Scientist: The target is GDP-mannose pyrophosphatase: MTPTTPPTDFDPQHNPWQTMSSEPKYQNPWIRVREDQVINPKGGPGIYGVVSMRNKAIGIVPVDAEGNTWLVGQYRYTLGEYSWEIPMGGGPVELDILESAQRELREETGLLAARWTRIARLHTSNSVTDEEGFVFLAEDLTQADWEPEETEDLRLWKLPLAQAVALALDDTITDAISVAGLLKAERVLAGRG

The starting design is a 63-residue minibinder: DDDDDDDEAWDEKQRRIIEEIIEQGEKVEELAEAGDPDFEIAFGKLMFLILYANYVFKSRRFR

A model of the two together, with the target as the first chain:
Amino acid sequence: MTPTTPPTDFDPQHNPWQTMSSEPKYQNPWIRVREDQVINPKGGPGIYGVVSMRNKAIGIVPVDAEGNTWLVGQYRYTLGEYSWEIPMGGGPVELDILESAQRELREETGLLAARWTRIARLHTSNSVTDEEGFVFLAEDLTQADWEPEETEDLRLWKLPLAQAVALALDDTITDAISVAGLLKAERVLAGRG
Amino acid sequence: DDDDDDDEAWDEKQRRIIEEIIEQGEKVEELAEAGDPDFEIAFGKLMFLILYANYVFKSRRFR
């Protein structure tokens, strides 16, 4: 396939917005809200409201030497469905995202990993928020001294990565970070020749 | 002219949406501090308001 080039009649590094001032409006443990006084790209003065999340979304695709991965299953009340997802959780924005990923992997699966690769950076709500999500590939796995407790409705599923990818491809897995993480993990591993 | 494209009308719409988010955030915080079981519903409403706001903001074009 021949690559194409993006349009070249503009400079994507030029920011057409001007921020004249920023005012904090509200915060709680989950969000911060500010109102910026701006000049918009048309040259008009105005405001821009921004919601900042106080946590980054962090997903982990653990892969062992046999090519297995782990999904966490739970019934998602809001969906009315059982949902298989990669291990994930919030990482406070003030903390190192890799350390948060390591903590979440251990807490959700009981796994430790010696090799970490950041494989995705994602924005899910980039017009009113500055939210960021990240996915790590975690390799060279070992079991911690304990295993996470499962309940009747909270399950851990060890399966071949290829099977998990197939579940993402056929819409059985619908969590966006899980879909992106699984597909990118497969591509990254395939490229290591 | 489309009033939805007016910069002054857009600023006013932004403020209404942002104020709803702030109000819901305050309710979420109050319920969390009280240990109230309605916290999860209120948090879901907050996330929905933010998602809705994103679609509204995303559709705004400046040409």

How does it sit?

Colleague: Its first helix lies across the target's strands, running from target Ile47 toward Tyr26 and the loop bearing Trp30. Its second helix returns from Trp30 to the target loop spanning Ser125 to Val128, and its tail reaches target Trp17. All structures and binding effects here are computed estimates, untested by experiment.

Scientist: Binder Asp11 rests against target Gly46 and Ile47 and hydrogen-bonds to the Ile47 backbone. Judge the D11T mutant: does binding drop?

Colleague: Yes, predicted binding drops sharply, and no reliable pose emerges. Threonine is neutral and branches close to the helix, so it may be unable to reproduce that backbone bond.

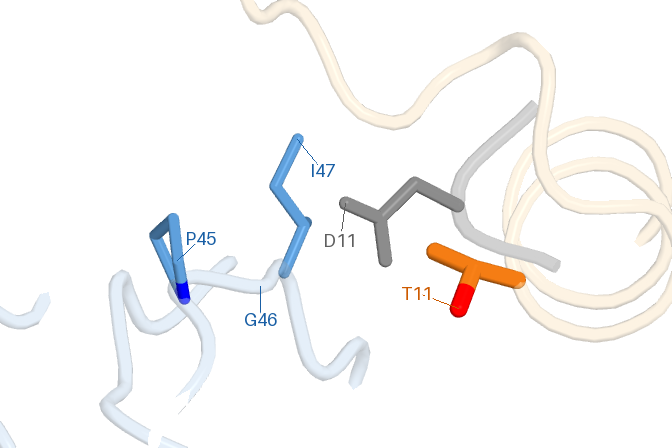
D11T beside target Pro45, Gly46 and Ile47, with the old side chain gray, the new one orange and target residues blue. These views use one predicted model apiece and draw its polar contacts as dashes; some don't hold up in repeat predictions, and the text doesn't count them.

Scientist: Binder Arg15 forms a salt bridge with target Glu35 and leans on Ile47. Does R15I leave the target bound more firmly?

Colleague: No, far less firmly in the prediction, with no dependable placement. Isoleucine cannot pair with Glu35, which likely explains the loss.

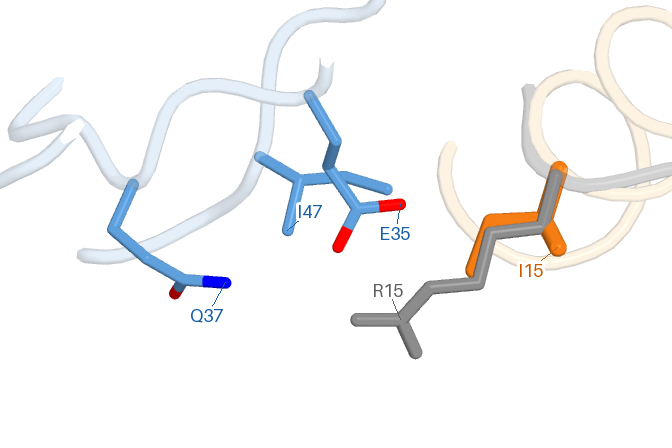
R15I laid onto the earlier pose, with target Glu35, Gln37 and Ile47.

Scientist: Binder Glu26 contacts target Tyr26 through packing and a backbone hydrogen bond, while binder Ala32 touches target Trp30. Would E26T/A32G make the binder better?

Colleague: Probably not; it looks worse. Thr26 keeps the bond but loses the packing, and Gly32 hardly reaches Trp30. Both replacements could also loosen the helix, so neither can be singled out.

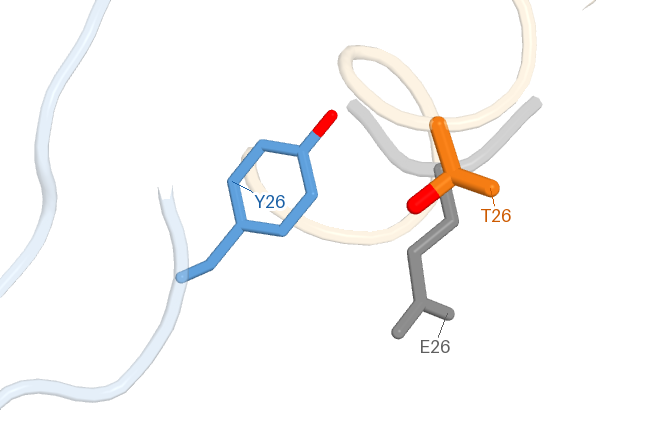
E26T beside target Tyr26.

Scientist: Binder Glu29 hydrogen-bonds to target Tyr26 and lies against Asn28 and Pro29. How's binding affected by E29T?

Colleague: It isn't, really, as modelled. Thr29 only grazes those residues and Trp30, and binder Ile21, Ala32 and Leu46 lose their packing. The contacts don't explain why that costs so little.

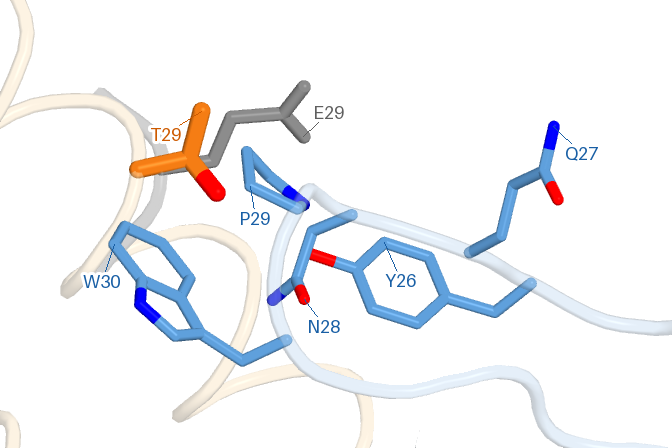
E29T with target residues Tyr26 through Trp30.

Scientist: Binder Ile18 covers target Gly49, and binder Phe39, in the second helix, meets target Trp30. How would I18T/F39K change engagement?

Colleague: It greatly weakens predicted engagement, leaving the pose uncertain. Putting polar side chains into two hydrophobic contacts is the likely cause, though either replacement could dominate.

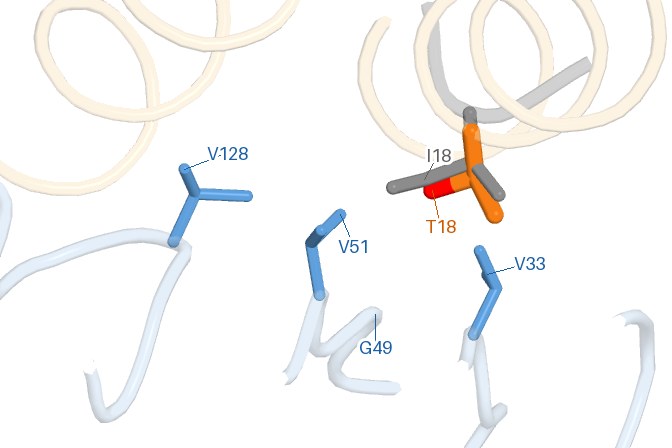
I18T laid onto the earlier pose, with target Val33, Gly49, Val51 and Val128.

Scientist: Return to binder Arg15, the partner of target Glu35 and Ile47. Does binding drop with R15M?

Colleague: Yes, it is predicted to fall steeply, without a trustworthy pose. Methionine is long and flexible yet fares like isoleucine, suggesting that arginine's charged tip is what matters.

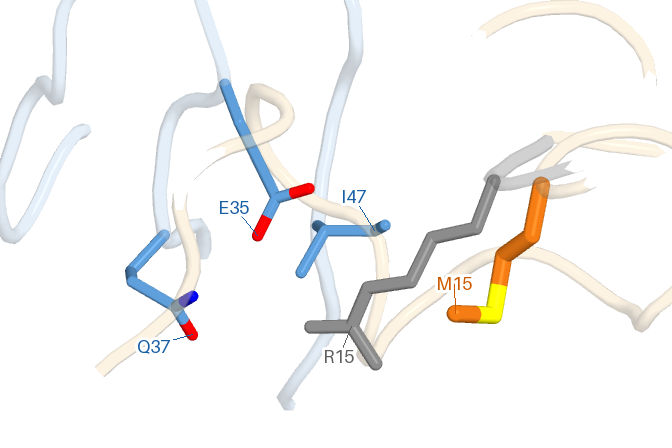
R15M laid onto the earlier pose, with target Glu35, Gln37 and Ile47.

Scientist: Binder Lys58 hydrogen-bonds to target Asn126 and touches Ser127. In the binder's tail, Phe62 nestles against target Trp17, Asn40 and Pro41. Does K58R/F62P hold the target more firmly?

Colleague: No, the expected hold is weaker, and the new contacts are uncertain. Proline may forfeit the aromatic packing and constrain the tail, but the arginine could contribute too.

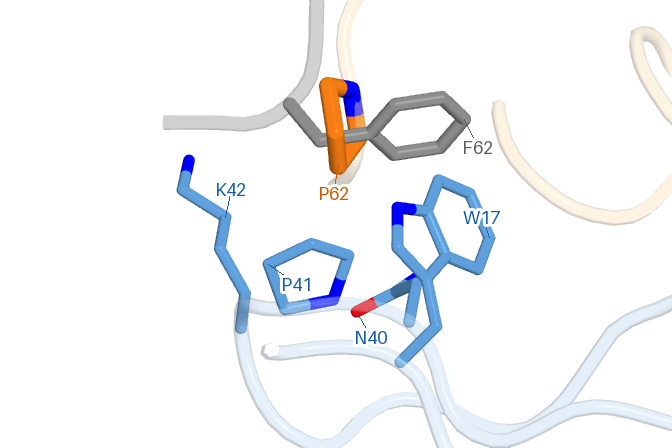
F62P with target Trp17, Asn40, Pro41 and Lys42.

Scientist: Binder Glu20 has no steady target contact. Binder Asn54 touches target Ser125 and Val128 and hydrogen-bonds to the backbone of Asn126, Ser127 and Val128. Would E20D/N54D be an improvement?

Colleague: Probably not; it looks unchanged. Asp20 stays off the interface, while Asp54 bonds to Ser125 and Ser127, and the backbone of binder Lys58 gains a bond to Ser127. One polar network seems to substitute for another.

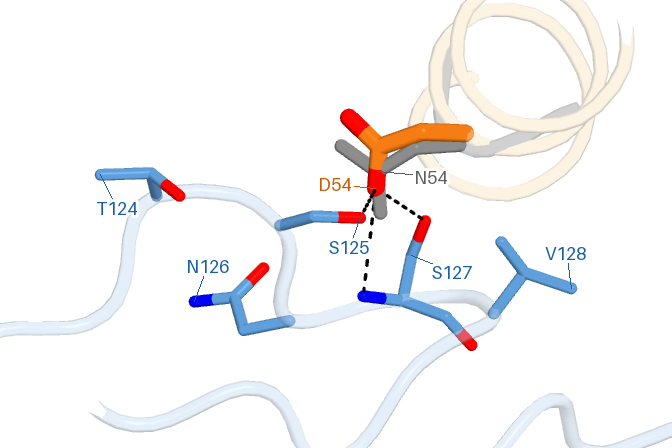
N54D with target residues Thr124 through Val128.

Scientist: Binder Gln14 lies against target Ile47 and hydrogen-bonds to the backbone of Ile47 and Gly49. How's binding affected by Q14L?

Colleague: Very negatively, by prediction, and no convincing pose remains. Glutamine's amide can both donate and accept hydrogen bonds along a strand edge, and leucine probably leaves that edge unsatisfied. The starting design is still the best design so far.

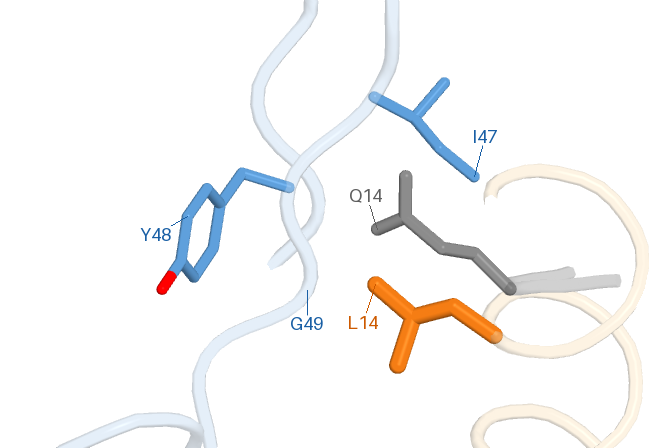
Q14L with target Ile47, Tyr48 and Gly49.

Scientist: Binder Glu26 sits on target Tyr26, and binder Asn54 bonds to the target loop around Ser127. How would E26K/N54D change engagement?

Colleague: It strengthens predicted engagement, making this the best design so far, and both replacements carry forward. Lys26 keeps the packing and backbone bond with Tyr26. Asp54 bonds to target Ser125 and the backbone of Asn126 and Ser127, while binder Lys58 loses its packing against Ser127. Since N54D made little difference alongside E20D, lysine may be helping, perhaps by easing repulsion within an acidic helix, but no mutant isolates it.

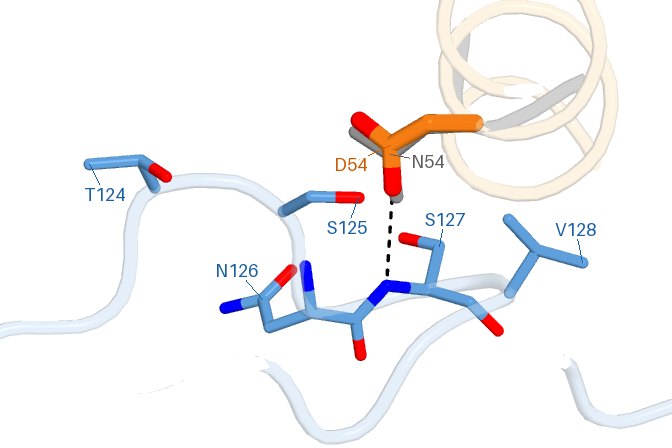
N54D beside target Thr124, Ser125, Asn126, Ser127 and Val128.

Scientist: Binder Phe57, late in the second helix, sits among target Tyr48, Ser127 and Val128. Judge F57W: does binding drop?

Colleague: No, predicted binding climbs, and Trp57 joins the best design so far. It keeps those contacts, reaches target Gly49 and hydrogen-bonds to its backbone. Binder Ile18 also gains contact with target Val33, though binder Lys58 loses its bond to Asn126. The larger ring, with an NH that phenylalanine lacks, seems well suited to a hydrophobic patch beside exposed backbone.

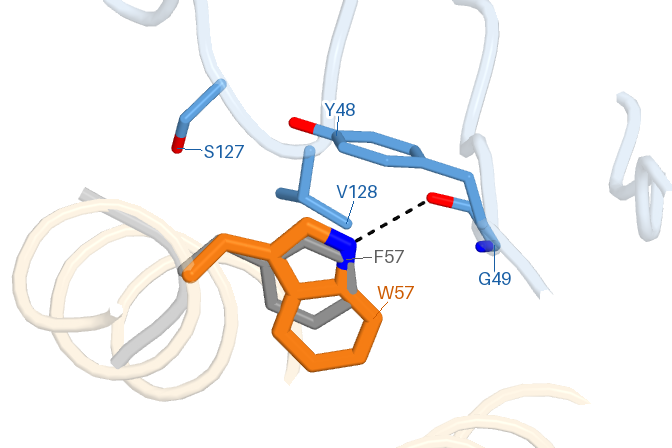
F57W with target Tyr48, Gly49, Ser127 and Val128.

Scientist: Binder Ala32 touches target Trp30. Does A32Y leave the target bound more firmly than the best design so far does?

Colleague: No, about as firmly in the model, so alanine stays. Tyr32 also meets only Trp30, and its extra bulk apparently adds little.

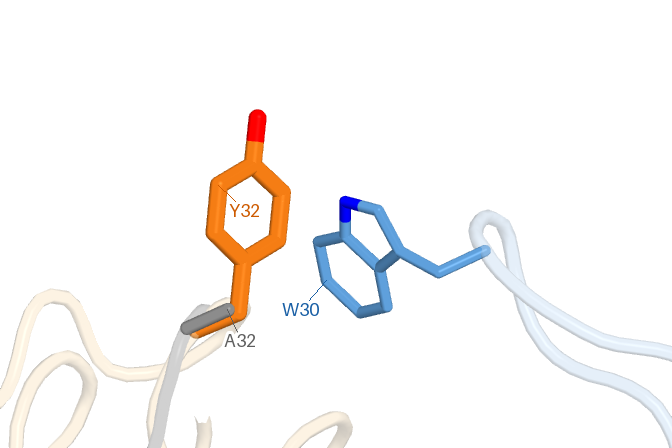
A32Y beside target Trp30.

Scientist: Binder Gln14 still bonds to the backbone of target Ile47 and Gly49. Would Q14I make the binder better?

Colleague: Probably not; it looks far worse. Ile14 still touches Ile47 but makes neither bond. Together with the leucine mutant, this suggests that packing cannot replace the amide.

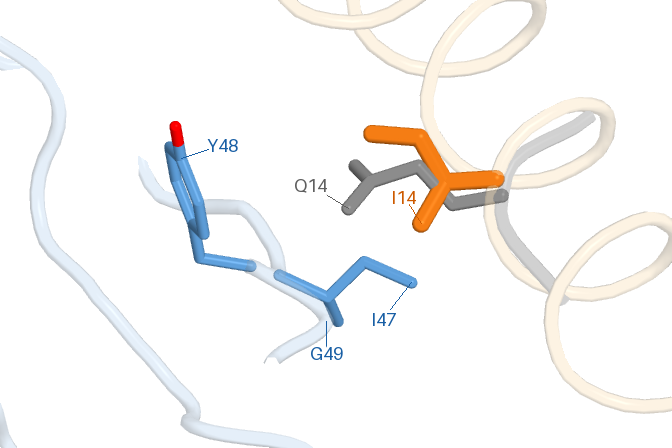
Q14I with target Ile47, Tyr48 and Gly49.

Scientist: Binder Glu29 bonds to target Tyr26 and contacts Asn28 and Pro29. How's binding affected by E29M?

Colleague: Hardly at all in the prediction, so glutamate stays. Met29 gives up the bond and settles against target Pro29 and Trp30. With threonine also tolerated, that bond appears dispensable.

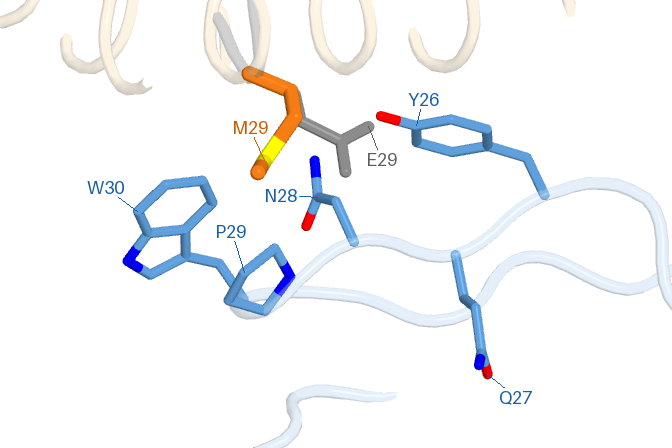
E29M with target residues Tyr26 through Trp30.

Scientist: Binder Asp11 lies on target Gly46 and Ile47, bonded to the latter's backbone. How would D11Y change engagement?

Colleague: It weakens modelled engagement. Tyr11 keeps the packing but bonds to target Asn40 instead, and binder Gln14 loses its hold on Ile47 and Gly49. Binder Asp54 gains contacts with target Ser127 and Val128, and binder Trp57 with target Trp17, apparently without compensating. As with threonine, the likely problem is a disturbed grip on the strand edge.

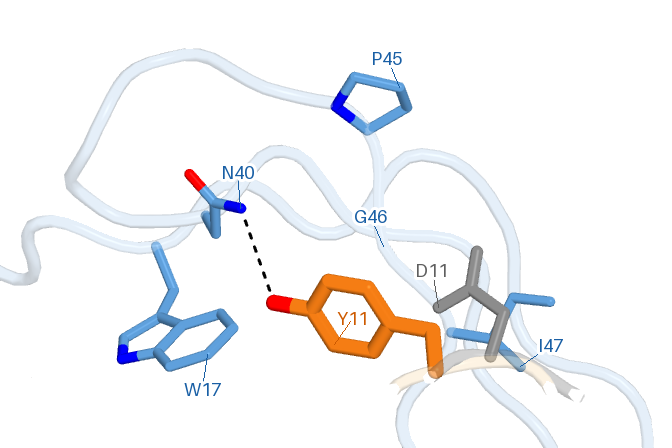
D11Y with target Trp17, Asn40, Pro45, Gly46 and Ile47.

Scientist: Neither Phe48, in the binder's second helix, nor Arg60, in its tail, now makes steady target contact. Does binding drop with F48Q/R60M?

Colleague: No, it is predicted to climb, and both replacements are kept. Met60 rests against target Tyr48, while Gln48 has no steady partner. The new packing may help, as may removing a positive charge that started out near target Lys42, but a contribution from Gln48 cannot be excluded.

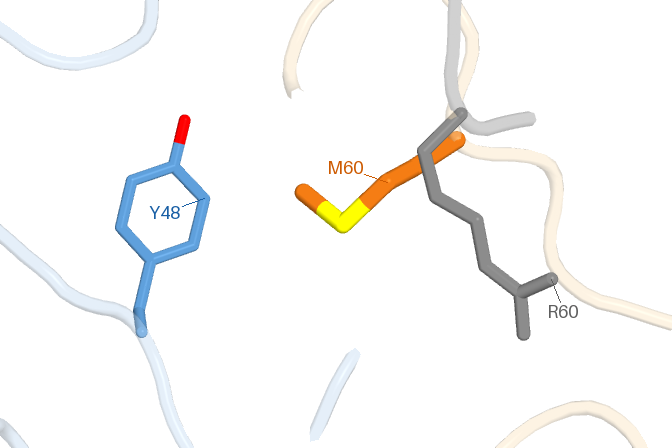
R60M beside target Tyr48.

Scientist: Which design is best overall?

Colleague: The one carrying E26K/F48Q/N54D/F57W/R60M, which has a confidently modelled interface and is predicted to bind far better than the start: DDDDDDDEAWDEKQRRIIEEIIEQGKKVEELAEAGDPDFEIAFGKLMQLILYADYVWKSMRFR

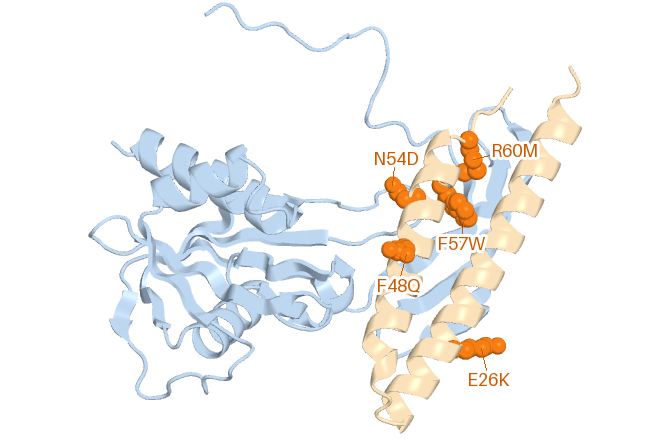
The whole final complex, with the target pale blue, the binder pale orange and side chains that differ from the start as orange spheres.

Scientist: So what does this target want from a binder?

Colleague: The predictions favor specific polar groups on the binder's first helix: Asp11 and Gln14 to bond with the target backbone around Ile47 and Gly49, and Arg15 to pair with target Glu35. On the second helix, they favor Trp57, which combines aromatic packing with a backbone bond, and accept asparagine or aspartate at 54 against the target's Ser125 loop.

Paired replacements give less certain support for hydrophobic side chains at binder positions 18, 39, 60 and 62, and for Lys26 and Gln48. Positions 29 and 32 look more tolerant, although glycine at 32 together with threonine at 26 fares worse. Above all, the predictions argue against trading the hydrogen bonds and salt bridge at 11, 14 and 15 for hydrophobic bulk.